The target is a phage-related protein from Xanthomonadaceae.

Target sequence: MSADAIFADAAVDLFAEQGVPATVRRGKDAPVAVTIIVQRNQERLGNYGVAVSCVDTVAFLVAAWTPQSGDVVVWTDLLGTHTRKVDGLPANDGFVATAVLHG

Starting nanobody, numbered sequentially along the chain: QVQLQESGGGLVQAGGSLRLSCAASGITEYIAFMAWYRQTPGKQRERIAIIVNPGLIQYVDSVKGRFTISRDDAKNTMYLQMNSLIPEDTAVYYCNLALFEDDGTPEFWGRGTQVTVSS

Here is the predicted structure of the unmutated complex.
């Protein structure tokens, strides 16, 4: 089994374990069903390790969705229903793409 | 105007089955998700199942394997098949729907339907 296949399988397993159902929409296109992982209150560091902001992030399986700035993500959890926009350029390792959620 | 109408509640003996329906009308935007909640007296309303599409469904542990959520998109109707019912399933069951709009995701709720499971 190749290294890429191992990482892809691990990413799928992570999302099956920790992911939540969500809907994402780009512009006026039909929304797409995806599984996401949300992390709250993550430090975004600037120069010399000084925090620029605390941000929430959303992660997608790249095989399912590659996020772009302006994508609208909708999910619900114990805290309620959330509607957030992807902000900025995502970090993408070829298996998982992680984007900052706009404020 | 979006309206949700639940049906299918009632009294059933433990071990029995019921099928709840939620008909949505006035839908002019894409549906972001549909969900079933339930509430027992004195407790907070609990989401028990959510459906985004047939391949993306989540249940709480207490109903997994016994309840099945589904949608008929042509009719904008959601269903909850409830099997192997136990007295602890006694609650008011609420339909919930969220629409995908430019400026947010408004949510809509049904009035609820009572399910009573006798021992």
């Amino acid at each position: 089994m190749s290294a890429d296949a191992i990482f892809a399988d691990a990413a799928v397993d992570l999302f099956a374990e920790q992911g939540v159902p969500a809907t994402v929409r780009r512009g006026k296109d039909a929304p797409v069903a995806v599984t996401i992982i949300v992390q709250r209150n993550q430090e975004r560091l600037g120069n010399y390790g000084v925090a620029v902001s605390c941000v929430d992030t959303v992660a997608f399986l790249v095989a399912a969705w590659t996020p772009q700035s302006g994508d609208v993500v909708v999910w619900t959890d114990l805290l309620g229903t959330h509607t957030r926009k992807v902000d900025g350029l995502p970090a993408n390792d070829g298996f998982v793409a992680t984007a900052v959620l706009h404020g | 105007q979006v309206q949700l109408q639940e049906s299918g509640g009632g009294l059933v003996q433990a071990g029995g089955s019921l099928r709840l329906s939620c008909a949505a009308s006035g839908i002019t935007e894409y549906i972001a998700f549909m969900a079933w909640y339930r509430q027992t007296p004195g407790k907070q309303r609990e989401r028990i199942a959510i459906i985004v599409n047939p391949g993306l469904i989540q249940y709480v542990d207490s109903v997994k394997g016994r309840f099945t959520i589904s949608r008929d998109d042509a009719k904008n109707t959601m269903y909850l098949q409830m099997n192997s019912l136990i007295p602890e399933d006694t609650a008011v069951y609420y339909c919930n729907l969220a629409l995908f709009e430019d400026d947010g995701t408004p949510e809509f709720w049904g009035r609820g339907t009572q399910v009573t499971v006798s021992s």

Every structure and every effect on binding here is a computer prediction, and none has been measured.

## Leucine to isoleucine at 56

Would you keep the p.Leu56Ile variant or drop it? Either way; predicted binding hardly shifts, so the starting design remains the running best.

In the binder's CDR2, Leu56 rests against the target's Pro21, Ala33 and Val34. Isoleucine meets the same three residues, and binder Asn53 picks up a contact with Ala33. The two side chains match in size and hydrophobicity, and this nonpolar patch seems indifferent to where they branch.

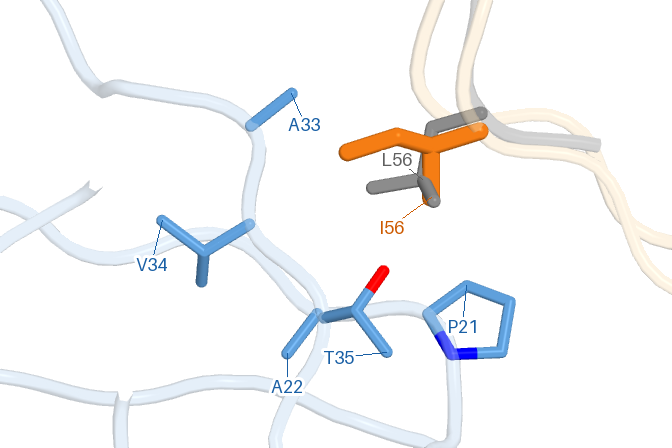
p.Leu56Ile beside target Pro21, Ala33 and Val34, with the old side chain gray, the new one orange and target residues blue. Here and below, any dashes link polar atoms that lie close in one sampled model; the description keeps to bonds found in a majority of the models.

## Threonine to aspartate at 105

Is p.Thr105Asp an upgrade? No, it is predicted to be a large downgrade.

Binder Thr105, in CDR3, lies against the target's Val74 and Thr83 and hydrogen-bonds to the latter. With aspartate, the binder cannot be placed reliably, so new contacts are unknown. Threonine offers both a methyl group and a hydroxyl, and replacing them with a charge beside a valine is plausibly costly.

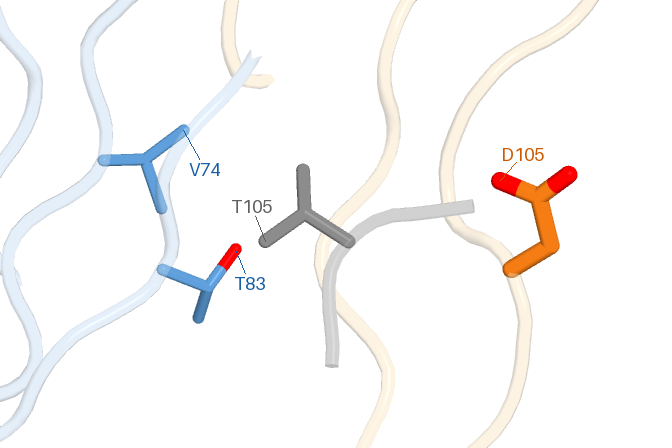
p.Thr105Asp laid onto the earlier design's pose, near target Val74 and Thr83.

## Isoleucine to glutamate at 50

Hypothetically, would p.Ile50Glu make this binder worse or better at binding the target? Worse, by the prediction.

Ile50, in the binder's CDR2, only grazes the target's Pro21 and Thr76. Glutamate forms a hydrogen bond to Thr76, yet the design loses ground. A carboxylate pays heavily for leaving water, and one hydrogen bond may not cover that cost.

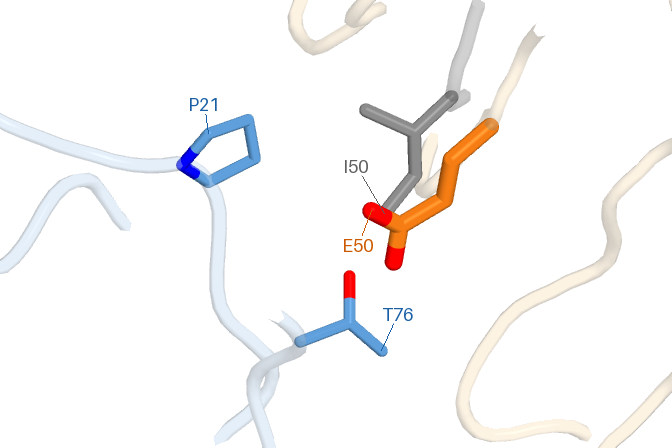
p.Ile50Glu with target Pro21 and Thr76.

## Glutamate to serine at 107

Does p.Glu107Ser help or hurt? It hurts predicted binding.

The binder's CDR3 residue Glu107 leans on target Thr81 and hydrogen-bonds to it, while serine scarcely reaches it. Elsewhere, binder Phe33 meets target Trp75, and binder Tyr37 and Ile50 engage Thr76, the tyrosine through a hydrogen bond. These gains apparently cannot replace a polar side chain long enough to hold Thr81.

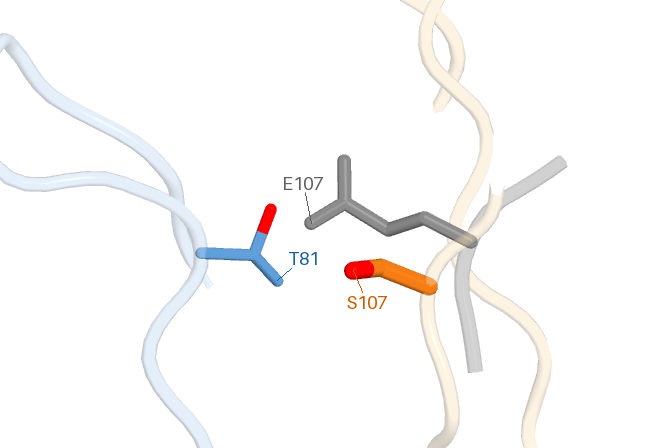
p.Glu107Ser with target Thr81.

## Phenylalanine to tyrosine at 100

Is the p.Phe100Tyr variant a stronger binder than the running best? No, it is predicted to be about equivalent and is not carried forward.

Binder Phe100, in CDR3, covers the target's Thr23, Arg25, Pro31 and Val74. Tyrosine keeps these, reaches Val72 and hydrogen-bonds to both the side chain and backbone of Thr23. Binder Val52 also meets Thr23, but the salt bridge from binder Asp102 to target Lys28 disappears. The new hydrogen bonds may do little more than replace those the hydroxyl would make with water.

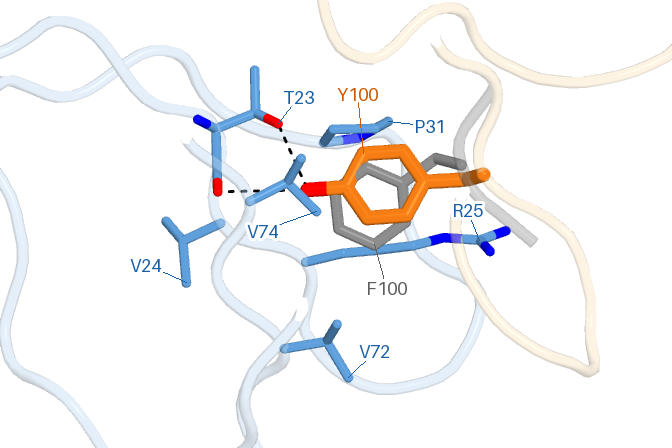
p.Phe100Tyr among target Thr23, Arg25, Pro31, Val72 and Val74.

## Valine to threonine at 52

Would you keep the p.Val52Thr variant or drop it? Drop it; predicted binding suffers.

Val52, in the binder's CDR2, touches target Pro21 and Ala33. Threonine retains only Pro21, although binder Pro54 now contacts target Val32 and Ala33. Since threonine is shaped much like valine, the likely problem is polarity: a hydroxyl replaces a methyl on a hydrophobic surface and finds no hydrogen-bond partner on the target.

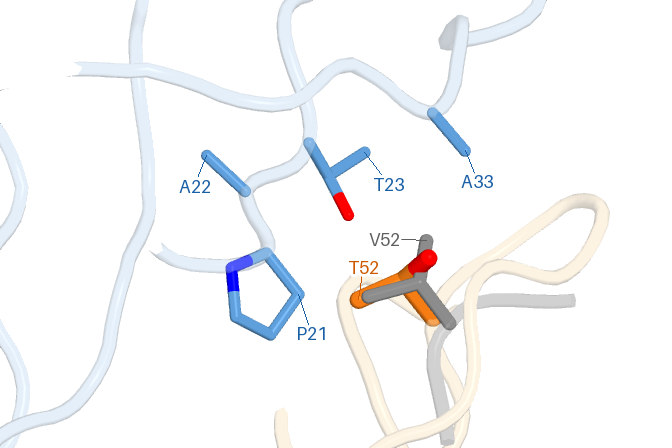
p.Val52Thr near target Pro21 and Ala33.

## Threonine to histidine at 105

Is p.Thr105His an upgrade? No, the prediction makes it a downgrade.

Binder Thr105 again gives up its fit against target Val74 and Thr83, including the hydrogen bond, and again no trustworthy pose emerges. Histidine is bulky and usually uncharged, so negative charge cannot explain both setbacks. The site more probably favors threonine's compact mix of nonpolar and polar groups.

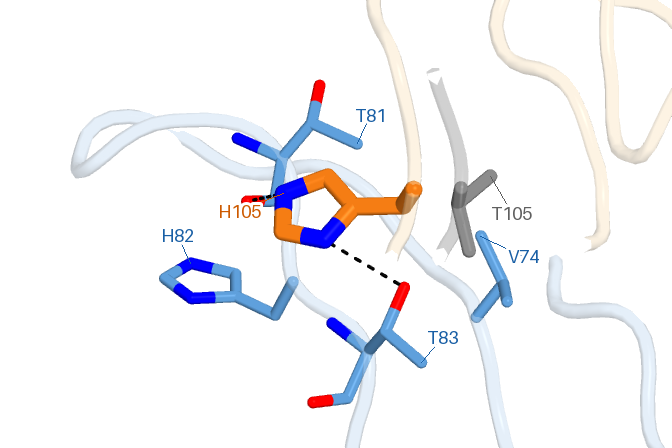
p.Thr105His near target Val74, Thr81, His82 and Thr83.

## Aspartate to glycine at 102

Hypothetically, would p.Asp102Gly make this binder worse or better at binding the target? Better, as modelled, and this variant becomes the running best.

Asp102, in the binder's CDR3, forms a salt bridge with target Lys28. Glycine has no lasting contact with the target, but neighboring binder Asp103 now lies against target Lys85 and forms a salt bridge there. Glycine's flexible backbone may let the loop settle more comfortably. The original ion pair, at least, appears dispensable.

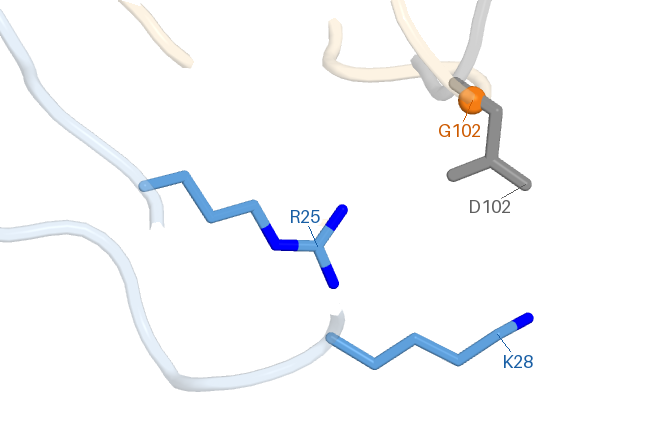
p.Asp102Gly near target Arg25 and Lys28.

## Tyrosine at 100 alongside Gly102

Does p.Phe100Tyr help or hurt now that the binder carries Gly102? It is predicted to hurt.

Tyrosine keeps phenylalanine's contacts with target Thr23, Arg25, Pro31 and Val74 and again hydrogen-bonds to the side chain and backbone of Thr23, which binder Val52 also touches. This time it misses Val72, and binder Ala32 loses its backbone hydrogen bond to Thr23. Those differences may tip the balance: a substitution that is neutral in one loop can be costly after a nearby change.

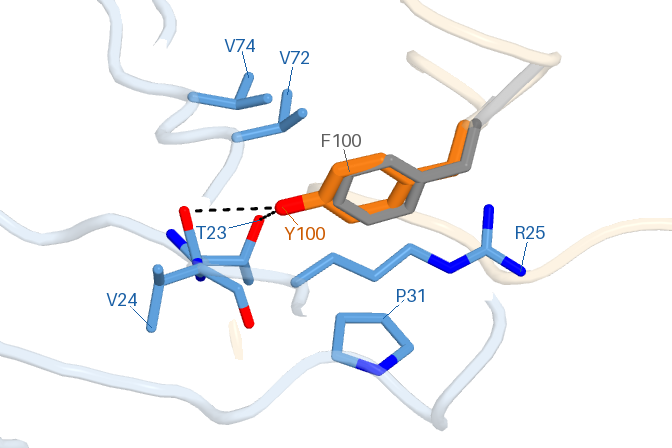
p.Phe100Tyr with target Thr23, Arg25, Pro31, Val72 and Val74.

## Alanine to valine at 98

Is the p.Ala98Val variant a stronger binder than the running best? Yes, it is predicted to be stronger, and it takes over with Gly102 retained.

Binder Ala98, in CDR3, has no consistent target contact, whereas valine brushes Val74 and Thr81. Binder Phe33 gains target Trp75, binder Ile50 settles against Pro21, and binder Gln58 hydrogen-bonds to the backbone of Gly19. The pairing of binder Asp103 with target Lys85 is lost. Valine may fill a small gap and seat the surrounding residues better.

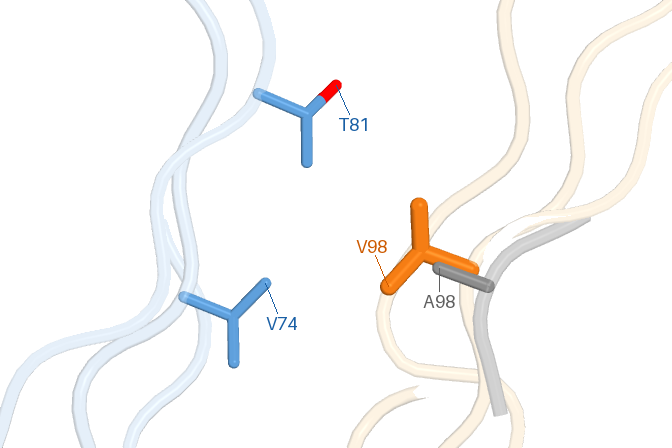
p.Ala98Val with target Val74 and Thr81.

## Phenylalanine to tryptophan at 33

Would you keep the p.Phe33Trp variant or drop it? Drop it; binding is expected to weaken.

Phe33, in the binder's CDR1, sits against target Val74, Trp75, Thr76 and Thr81, and tryptophan reaches nothing new. Binder Ala32 gains a contact with target Thr23, but binder Val52 leaves Pro21 and binder Gln58 loses its hydrogen bond to Gly19. The larger ring may nudge CDR2 away from its part of the target.

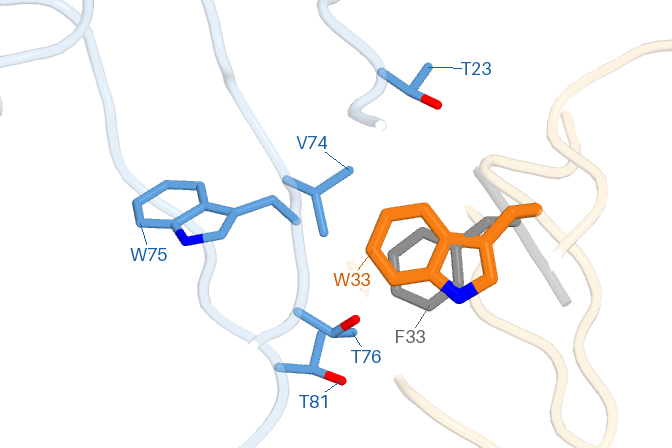
p.Phe33Trp against target Val74, Trp75, Thr76 and Thr81.

## Glutamate to tryptophan at 29

Is p.Glu29Trp an upgrade? No, it is a predicted downgrade.

Binder Glu29, in CDR1, only skims target Arg25, and tryptophan finds no stable contact at all. So slight a change in contacts does not explain the result. Possibly glutamate is attracted to the arginine at a distance, while tryptophan leaves a large hydrophobic ring without a partner.

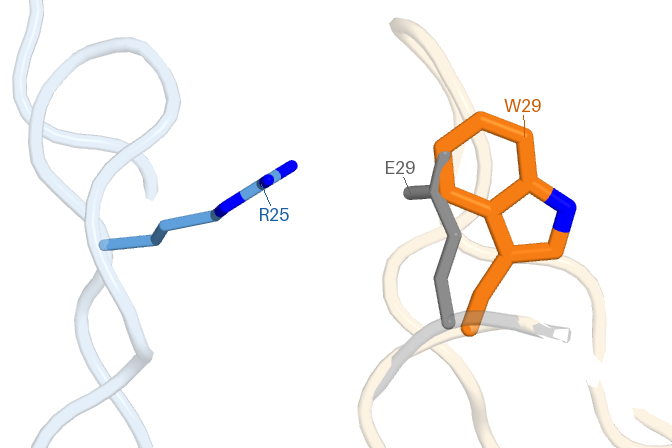
p.Glu29Trp near target Arg25.

## Phenylalanine to tryptophan at 100

Hypothetically, would p.Phe100Trp make this binder worse or better at binding the target? Better, according to the prediction, so Trp100 joins Val98 and Gly102 in the running best.

Tryptophan preserves phenylalanine's contacts with target Thr23, Arg25, Pro31 and Val74, extends to Val24 and Val72, and hydrogen-bonds to Thr23. Binder Val98 sits more firmly on target Thr81, while binder Ala32 loses its backbone bond to Thr23. Tyrosine also hydrogen-bonds to Thr23 without any benefit, so the broader ring surface is the likelier source of the gain.

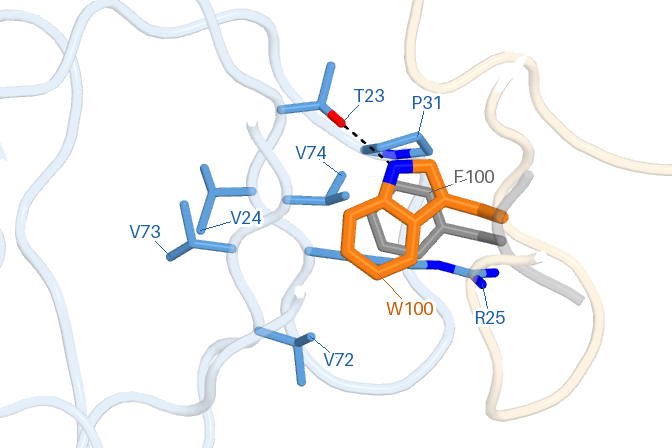
p.Phe100Trp among target Thr23, Val24, Arg25, Pro31, Val72 and Val74.

## Valine to leucine at 98

Does p.Val98Leu help or hurt? In the model, it hurts.

Binder Val98 rests on target Thr81. Leucine contacts both Thr81 and Val74, and binder Phe33 also gains Thr81, so the contacts alone do not account for the decline. With valine ahead of both alanine and leucine, the space may suit an intermediate size, or the backbone may prefer valine's branching close to the main chain.

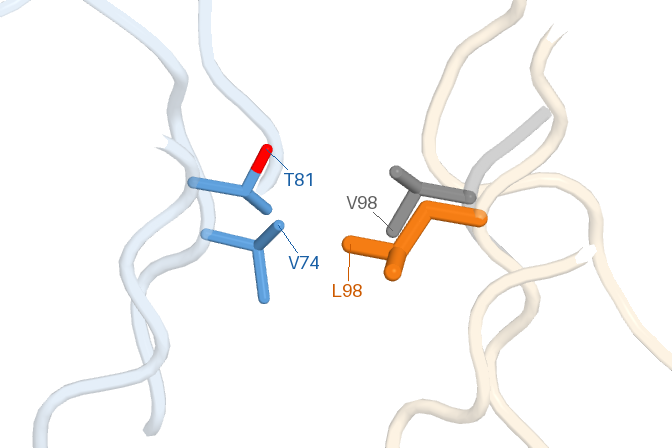
p.Val98Leu with target Val74 and Thr81.

## Tryptophan to proline at 100

Is the p.Trp100Pro variant a stronger binder than the running best? No, it is predicted to be far weaker.

Binder Trp100 spans the target from Thr23, Val24 and Arg25 across to Pro31, Val72 and Val74. With proline, no dependable binding arrangement is found. Proline removes the aromatic surface and the hydrogen-bond donor while constraining the CDR3 backbone, and any of these could contribute.

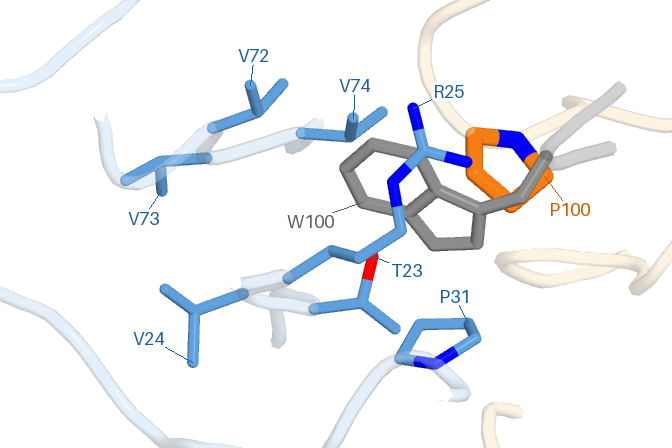
p.Trp100Pro with target Thr23, Arg25, Pro31, Val72 and Val74.

## Tyrosine to tryptophan at 30

Would you keep the p.Tyr30Trp variant or drop it? Either way; computed binding is about the same, and the running best keeps tyrosine.

Tyr30, in the binder's CDR1, lies along target Arg25, Ala30 and Pro31. Tryptophan holds Ala30 and Pro31 but lets go of Arg25. This target loop seems to accept either aromatic ring, with no reward for extra size.

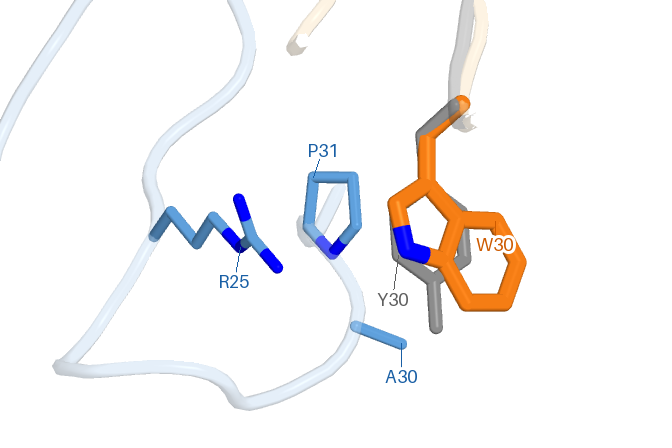
p.Tyr30Trp beside target Arg25, Ala30 and Pro31.

## What the predictions favor

The best design overall is p.Ala98Val+p.Phe100Trp+p.Asp102Gly, with all three substitutions in CDR3. It is predicted to bind far better than the starting nanobody, and its interface is modelled with confidence.

Final sequence: QVQLQESGGGLVQAGGSLRLSCAASGITEYIAFMAWYRQTPGKQRERIAIIVNPGLIQYVDSVKGRFTISRDDAKNTMYLQMNSLIPEDTAVYYCNLVLWEGDGTPEFWGRGTQVTVSS

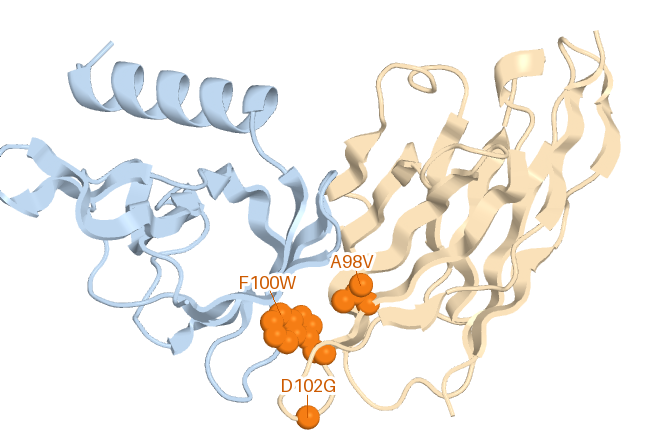
The final complex, with the target pale blue, the binder pale orange and side chains that differ from the start as orange spheres.

The predictions favor a broad aromatic ring at binder position 100, best of all tryptophan, over the target surface around Thr23, Pro31 and Val74. Nearby, the binder does best with compact Thr105 against target Val74 and Thr83, with Val98 and the long, polar Glu107 at target Thr81, and with glycine rather than aspartate at 102.

In CDR1, the favored choices are Phe33 against target Val74, Trp75 and Thr76, tyrosine or tryptophan at 30, and glutamate over tryptophan at 29. In CDR2, the patch around target Pro21 and Ala33 favors aliphatic side chains: Ile50, Val52 and leucine or isoleucine at 56. Binder Arg47 and Gln58 hydrogen-bond to the target backbone at Thr76 and Gly19, though neither is varied here.

The predictions argue against charge at binder position 50, a hydroxyl at 52, aspartate or histidine at 105, a short side chain at 107, further bulk at 33 or 98, and proline at 100. On this target, a well-sized, largely nonpolar fit appears to count for more than an extra hydrogen bond or salt bridge.